Interviewer: The target is a putative DNA-binding protein from Pseudomonadota.

Target sequence: MSSLSAHFGRVVRQHREQRRWSQELLAHRAEINRSYLGEVERGDAVPSLATMSKLATALDVRLSSLLARCEQEPQAEGAAG

Starting nanobody: EVQLVESGGGLVQAGGSLRLFCAASGFVSSSDFFAWLRQAPGKRREWVALISSRGLTAYAKSVKDRFTISRDNAKNTVSLQMNSLKPEDTAIYFCAKLRVGYTIEVDSWGQGTQVTVSS

The predicted pose of the binder on its target:
Amino acid sequence: MSSLSAHFGRVVRQHREQRRWSQELLAHRAEINRSYLGEVERGDAVPSLATMSKLATALDVRLSSLLARCEQEPQAEGAAG
Amino acid sequence: EVQLVESGGGLVQAGGSLRLFCAASGFVSSSDFFAWLRQAPGKRREWVALISSRGLTAYAKSVKDRFTISRDNAKNTVSLQMNSLKPEDTAIYFCAKLRVGYTIEVDSWGQGTQVTVSS
């Protein structure tokens, strides 16, 4: 079973790195703890619905766009789909 | 216009299992996201599990590895398998259809089903 949390973390990191932002900058913009952002990006923490929304807003993208990216990703971490 | 009806709640001993069901009627798009939320006595309603239109799942930390959300698009149902139940899982559980845009919003709610876990 593919985890939305793992996919979401990778998509967030990709968007952040595309902007050449540090984790500190994204966390500040999203008003979340930087260490927590690190966990979310690695798939180690499960973001709440509110956190997902904060991250989308901080990245200035629609949350629907981030989640659509999550659903399009190949299952790089697992063949167990 | 969409109606959600939860069932499967009840009283269970700690360590036990329950499976909740949510039946959706009315117009349900294959692109809809669904969630289970719960509200314990004296607490705010919190999300428990989310399932995307393509079946990707996310869980609150407190229930990860114990609960499994699934959906059956042919029957327009969403279910929540709850294993290794703890007294702190006691709550009214709500099924929700989600609208996802710039943020996530609950589009429709069910009436809820009571789950009580005795120690």

All structures here are predicted, and every outcome is computed from them rather than measured.

The first variant makes Arg54→Gly and Tyr102→Phe in the binder. Arg54 hydrogen-bonds to and lies against target Glu71, while Tyr102 rests on target Val61 and Arg62. What happens?

Designer: The pair is predicted to be tolerated, and the starting design remains the reference, our best so far. Gly54 keeps only a backbone hydrogen bond to Glu71. Phe102 leaves Val61 but bonds backbone to backbone with target Leu63, which may offset the losses.

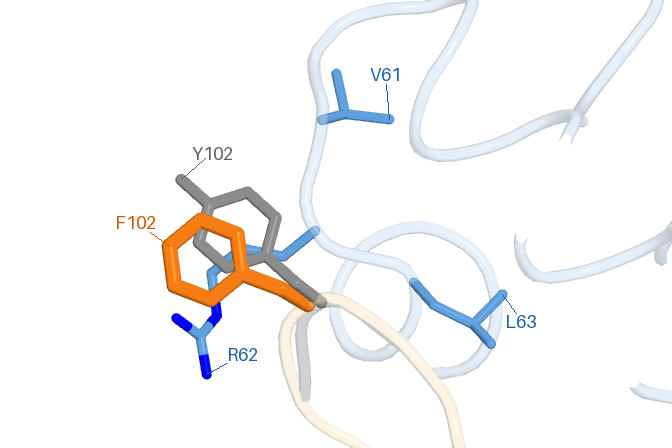
Tyr102→Phe beside target Val61, Arg62 and Leu63, with the old side chain gray, the new one orange and target residues blue. The close-ups each come from a single predicted structure, whose polar contacts are dashed; a bond that most other predictions lack is treated as absent in the text.

Interviewer: Binder Gly101 hydrogen-bonds to the backbone of target Leu63 and Ser64. What about Gly101→Leu?

Designer: The predicted effect is neutral, so the reference stands. Leucine preserves those bonds and adds one from its backbone to Ser64, suggesting that the main chain does the work here.

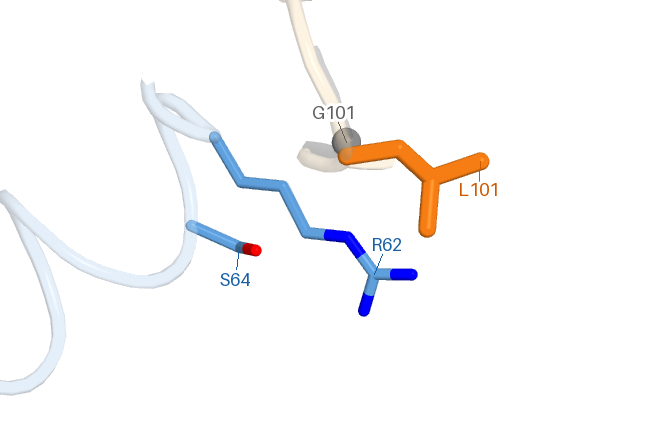
Gly101→Leu near target Arg62 and Ser64.

Interviewer: And Ala58→Leu in CDR2, where the alanine touches target Leu4?

Designer: That is predicted to be advantageous and becomes the reference. Leu58 reaches target Ser5, Val46 and Met52 as well as Leu4. The longer side chain probably fills a largely hydrophobic patch, outweighing some lost contacts around target Glu71.

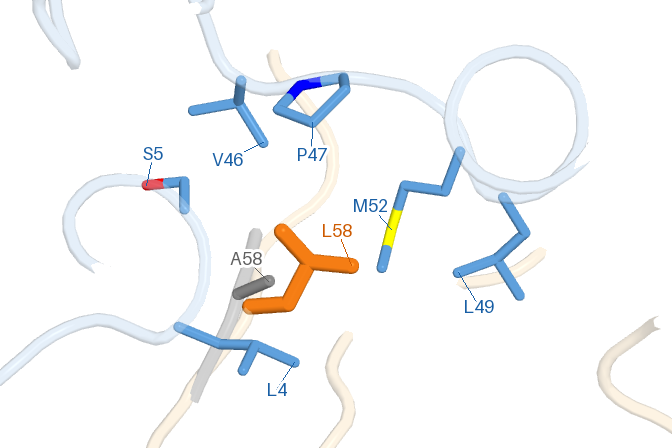
Ala58→Leu among target Leu4, Ser5, Val46 and Met52.

Interviewer: Suppose that leucine changes, Leu58→Ile, together with Leu56→Thr. Binder Leu56 lies against target Ser2, Leu4 and His7.

Designer: The predicted effect is strongly negative. The binder cannot be placed reliably, so there are no contacts to interpret. Both replacements branch close to the backbone and may fit less well than leucine, but neither can be blamed individually.

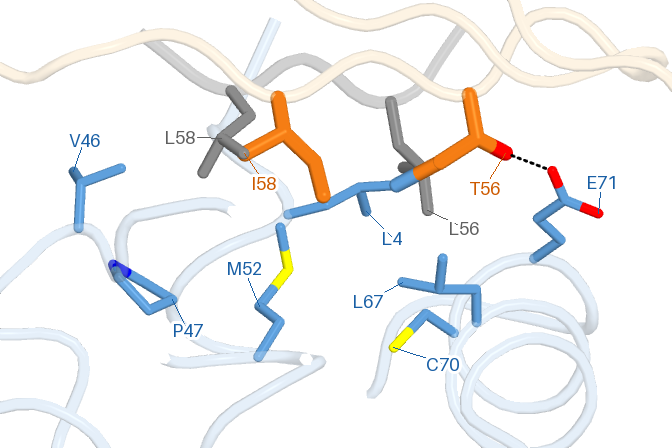
Leu58→Ile and Leu56→Thr with target Leu4, Val46, Met52 and Cys70.

Interviewer: Next come Ser53→Ala, Leu56→Val and Tyr102→His. In the reference, binder Ser53 hydrogen-bonds to target Glu71, Leu56 covers the target's N-terminal stretch, and Tyr102 meets target Arg62.

Designer: Together they are predicted to be severely damaging, again without a trustworthy arrangement of the complex. Shortening Leu56 is a feature shared with the previous variant, which makes it a suspect, though the other mutations could matter too.

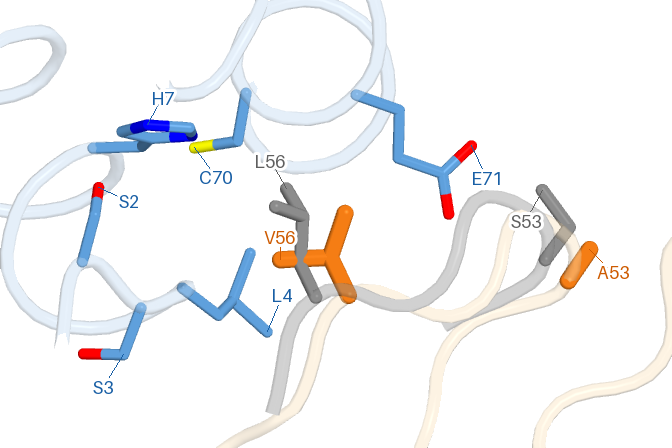
Leu56→Val and Ser53→Ala near target Ser2, Leu4, His7 and Glu71.

Interviewer: In CDR3, Val100 sits against target Ser64 and Leu67, and Tyr102 against target Arg62. How do Val100→Glu and Tyr102→Leu fare?

Designer: Their predicted effect is sharply negative, and no dependable binding geometry emerges. A charge beside hydrophobic Leu67 could be costly, as could losing the aromatic ring at 102, but both ideas are conjecture.

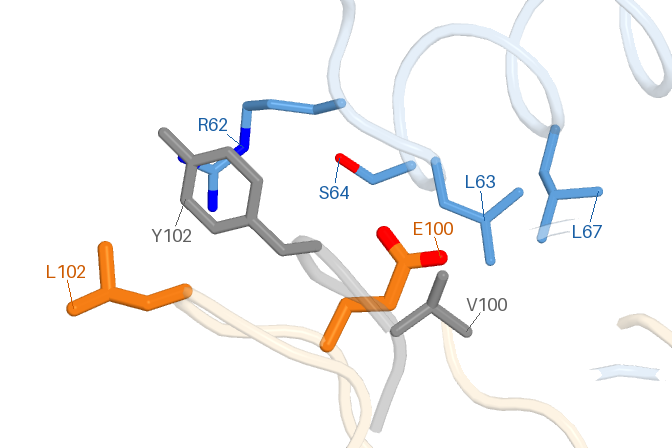
Val100→Glu and Tyr102→Leu laid onto the reference's pose, beside target Arg62, Ser64 and Leu67.

Interviewer: What about Ser53→Pro with Tyr59→Ile? The serine hydrogen-bonds to target Glu71, and the tyrosine only grazes target Val46.

Designer: This variant is predicted to be advantageous, and both mutations enter the reference. Pro53 rests against Glu71 in place of the hydrogen bond, Ile59 remains marginal, and binder Arg54 gains a hydrogen bond to target His7. Proline may steady CDR2, although its contribution cannot be separated from that of Ile59.

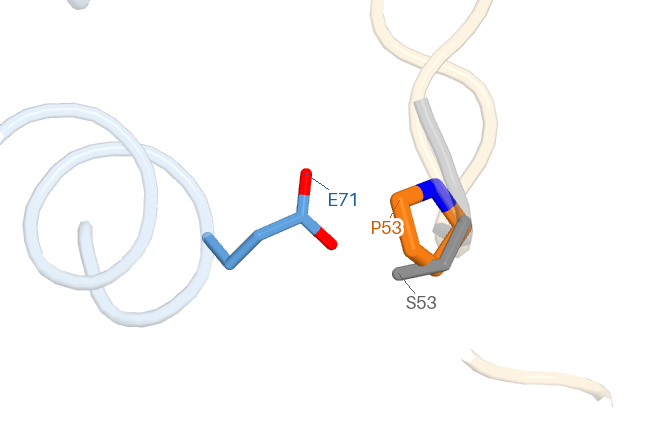
Ser53→Pro beside target Glu71.

Interviewer: Binder Leu56 now touches target Ser2, Leu4, His7 and Cys70. What does Leu56→Met do alone?

Designer: It is predicted to be damaging. Methionine trades Ser2 for target Glu71, while binder Pro53 loses its contact there and Arg54 loses its hydrogen bonds to target His7 and Glu73. Leucine's shape seems to help position its neighbours, so hydrophobicity alone is probably insufficient.

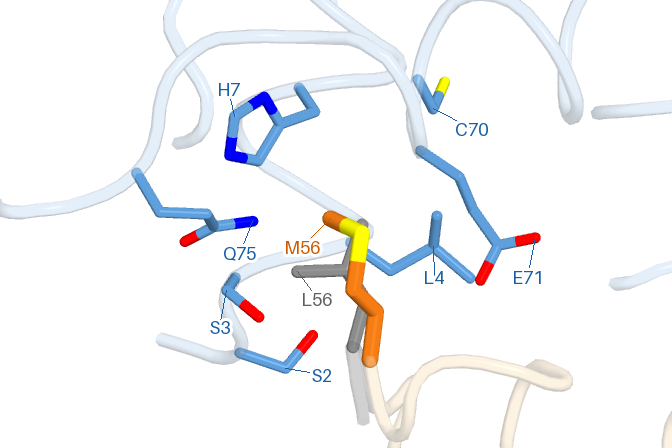
Leu56→Met among target Ser2, Leu4, His7, Cys70 and Glu71.

Interviewer: Take Phe33→Trp and Phe34→Tyr in CDR1, plus Tyr102→Trp. Phe33 contacts target Leu67, Phe34 has no consistent partner on the target, and Tyr102 contacts target Arg62.

Designer: The predicted effect is positive, and all three are carried forward. Trp33 spans target Leu4, Leu67 and Glu71, Trp102 covers target Val61 and Arg62, and Tyr34 stays out of the interface. Binder Ile104 also picks up Leu67. The larger rings plausibly bury more surface, but the gain belongs to the set.

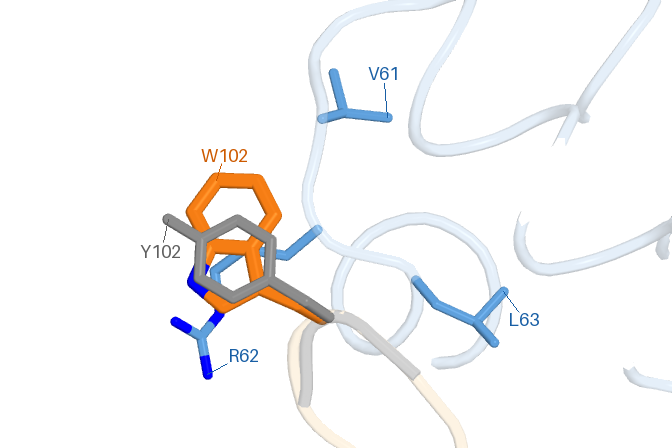
Tyr102→Trp alongside target Val61, Arg62 and Leu63.

Interviewer: Binder Thr57 pairs its backbone with those of target Ser2 and Leu4, and Val100 still meets target Ser64 and Leu67. What follows from Thr57→Ile and Val100→Gly?

Designer: A large negative effect is predicted. Ile57 keeps the bond to Leu4 but loses Ser2, and Gly100 merely brushes Ser64. Removing valine likely uncovers Leu67 and loosens CDR3, though either mutation could drive the decline.

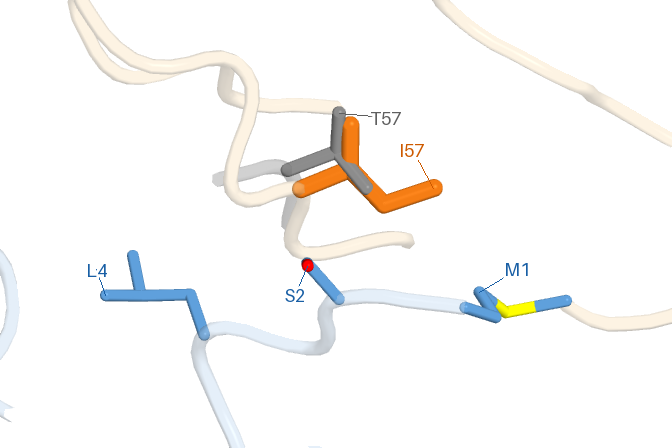
Thr57→Ile near target Met1, Ser2 and Leu4.

Interviewer: How about Trp33→Leu with Leu58→Thr? The tryptophan lies across target Leu4, Leu67 and Glu71, and the leucine across target Leu4, Ser5, Val46 and Met52.

Designer: That combination is predicted to be very damaging. Leu33 makes no lasting contact. Thr58 retains Leu4 and hydrogen-bonds to Ser5, but no longer reaches Val46 or Met52. The new polar bond apparently cannot repay the nonpolar contact lost at both sites.

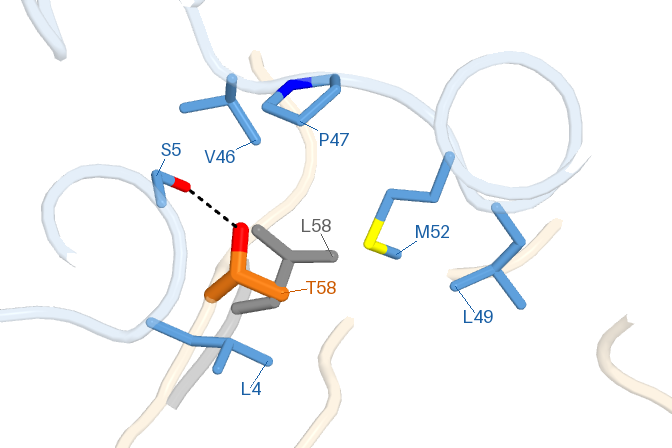
Leu58→Thr among target Leu4, Ser5, Val46 and Met52.

Interviewer: Now Arg54→Lys, Leu56→Gln and Gly101→Lys. Arg54 hydrogen-bonds to target His7, Glu71 and Glu73. Leu56 touches target Ser2, Leu4, His7 and Cys70, and Gly101 bonds to the target backbone at Leu63 and Ser64.

Designer: The predicted effect is heavily negative. Lys54 holds only Glu71. Gln56 leaves Ser2 and forms hydrogen bonds to Cys70 and Glu71, while Lys101 preserves the backbone pairing. Since positions 54 and 101 accept changes in earlier variants, the polar residue at 56 is a plausible cause, though it is not isolated.

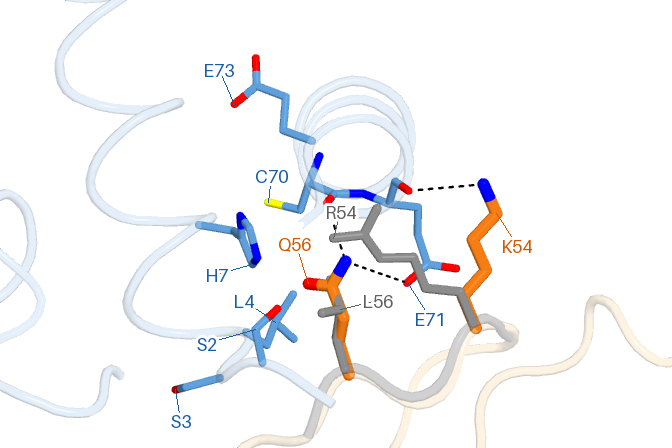
Leu56→Gln and Arg54→Lys with target Leu4, His7, Cys70, Glu71 and Glu73.

Interviewer: Consider Gly55→Phe, Gly101→Ala and Ile104→Leu. Gly55 skims target Ser2, Gly101 has its backbone pairing, and Ile104 nestles among target Leu49, Leu63 and Leu67.

Designer: These are predicted to be highly damaging. Phe55 gains no real contact, Ala101 loses the backbone hydrogen bonds, and Leu104 loses Leu49. Larger residues at 101 keep those bonds, so alanine's bulk is an unlikely explanation. The other mutations may instead shift how the loops sit.

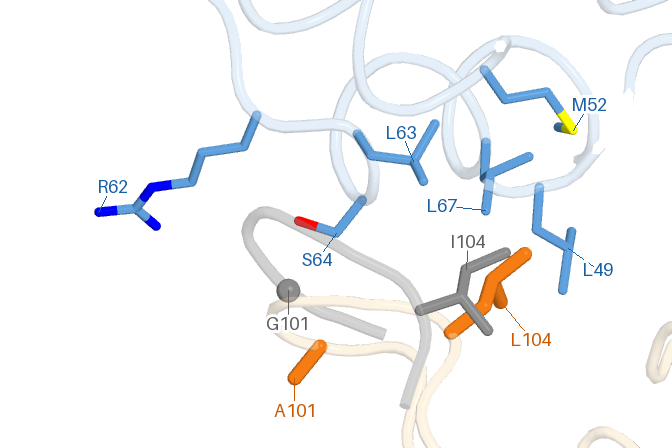
Ile104→Leu and Gly101→Ala near target Leu49, Leu63, Ser64 and Leu67.

Interviewer: And Trp33→Pro with Ile104→Tyr? Ile104 has those same leucines as partners, and Trp33 has target Leu4, Leu67 and Glu71.

Designer: The predicted effect is strongly negative. Pro33 has no stable contact with the target, and Tyr104 retains only Leu49. Both positions thus let go of Leu67, which probably weakens the hydrophobic centre of the interface.

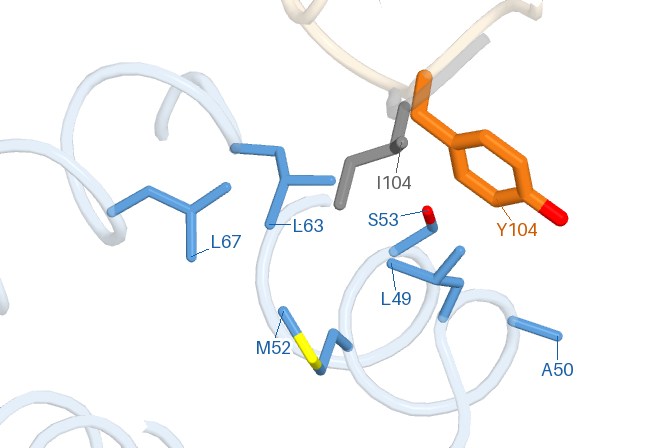
Ile104→Tyr among target Leu49, Met52, Leu63 and Leu67.

Interviewer: Binder Leu50 in CDR2 makes only glancing contact with target Leu4 and Leu49. What does Leu50→Trp bring?

Designer: It is predicted to be severely damaging. Tryptophan does engage target Leu4, Leu49 and Met52, while binder Ile104 loses target Leu67. The contacts alone hardly explain so large a drop, but the ring may crowd the interface.

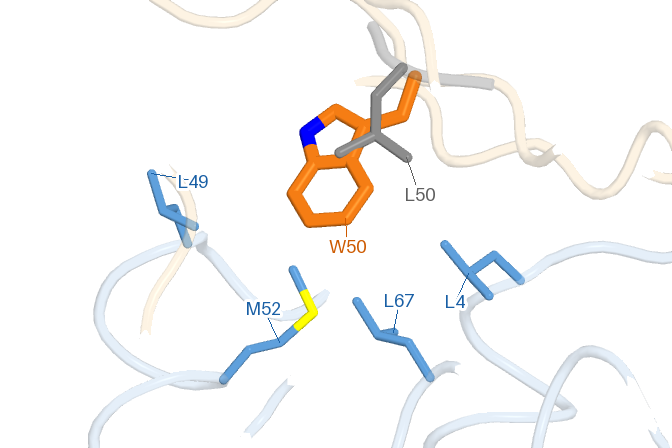
Leu50→Trp beside target Leu4, Leu49, Met52 and Leu67.

Interviewer: And Leu50→Tyr, from the same lightly touching leucine?

Designer: Here too a large negative effect is predicted. Tyr50 leans on target Leu49 and hydrogen-bonds to its backbone, but binder Trp33 loses target Glu71 and binder Leu56 loses target Cys70. Both aromatic replacements gain contacts locally and cost others nearby, suggesting limited room.

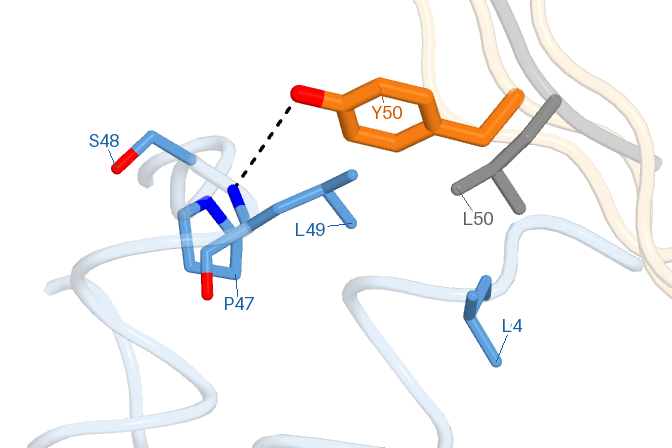
Leu50→Tyr near target Leu4, Pro47, Ser48 and Leu49.

Interviewer: Binder Ser52 hydrogen-bonds to target Glu71. What happens with Ser52→His?

Designer: The mutation is predicted to be very damaging, leaving no reliable placement of the binder. Perhaps a small hydroxyl can reach Glu71 in a space too tight for a histidine ring.

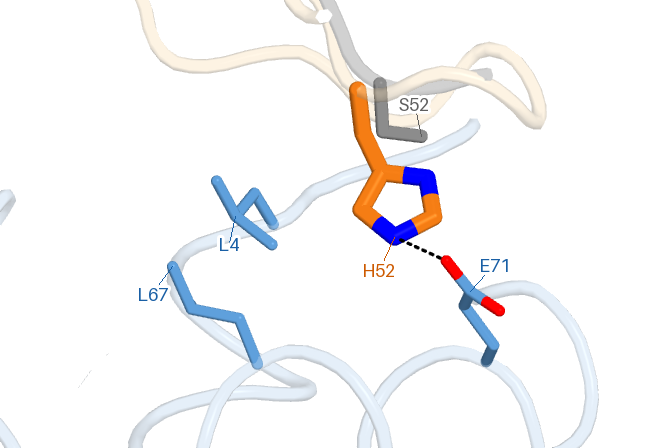
Ser52→His with target Leu4, Leu67 and Glu71.

Interviewer: Which design is best overall?

Designer: The reference carrying Phe33→Trp, Phe34→Tyr, Ser53→Pro, Ala58→Leu, Tyr59→Ile and Tyr102→Trp. Relative to the start, their predicted effect is strongly positive, although confidence in the modelled interface is only moderate.

Final sequence: EVQLVESGGGLVQAGGSLRLFCAASGFVSSSDWYAWLRQAPGKRREWVALISPRGLTLIAKSVKDRFTISRDNAKNTVSLQMNSLKPEDTAIYFCAKLRVGWTIEVDSWGQGTQVTVSS

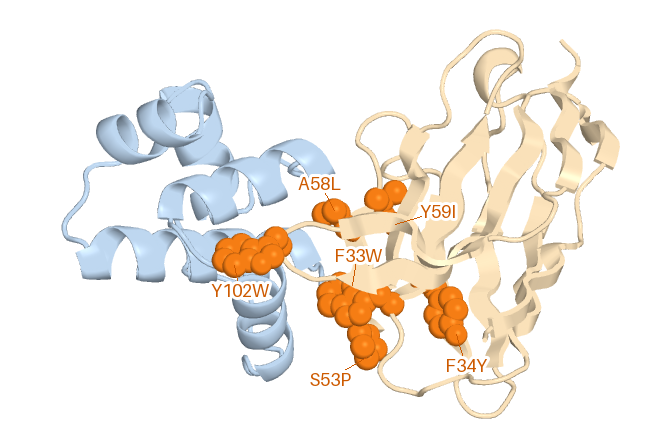
The whole final complex, with the target pale blue, the binder pale orange and side chains that differ from the start as orange spheres.

Interviewer: So what does this target want from a binder?

Designer: The predictions favor well-fitted hydrophobic cover over target Leu4, Val46, Leu49, Met52, Leu63 and Leu67. On the binder, the clearest preferences are for leucine at 56 and 58, each supported by a single mutation. Tryptophan at 33, valine at 100, an aromatic ring at 102 and isoleucine at 104 also appear favored, though that evidence comes from combined changes.

Around this core, they favor a small hydrogen-bonding residue at binder position 52, facing target Glu71, and intact backbone pairing from positions 57 and 101. Binder Arg54 adds polar contacts but may be replaceable. The predictions argue against bulky rings at 50 and 52, and against combinations that shrink the core's hydrophobic side chains or make them polar, even when new hydrogen bonds appear.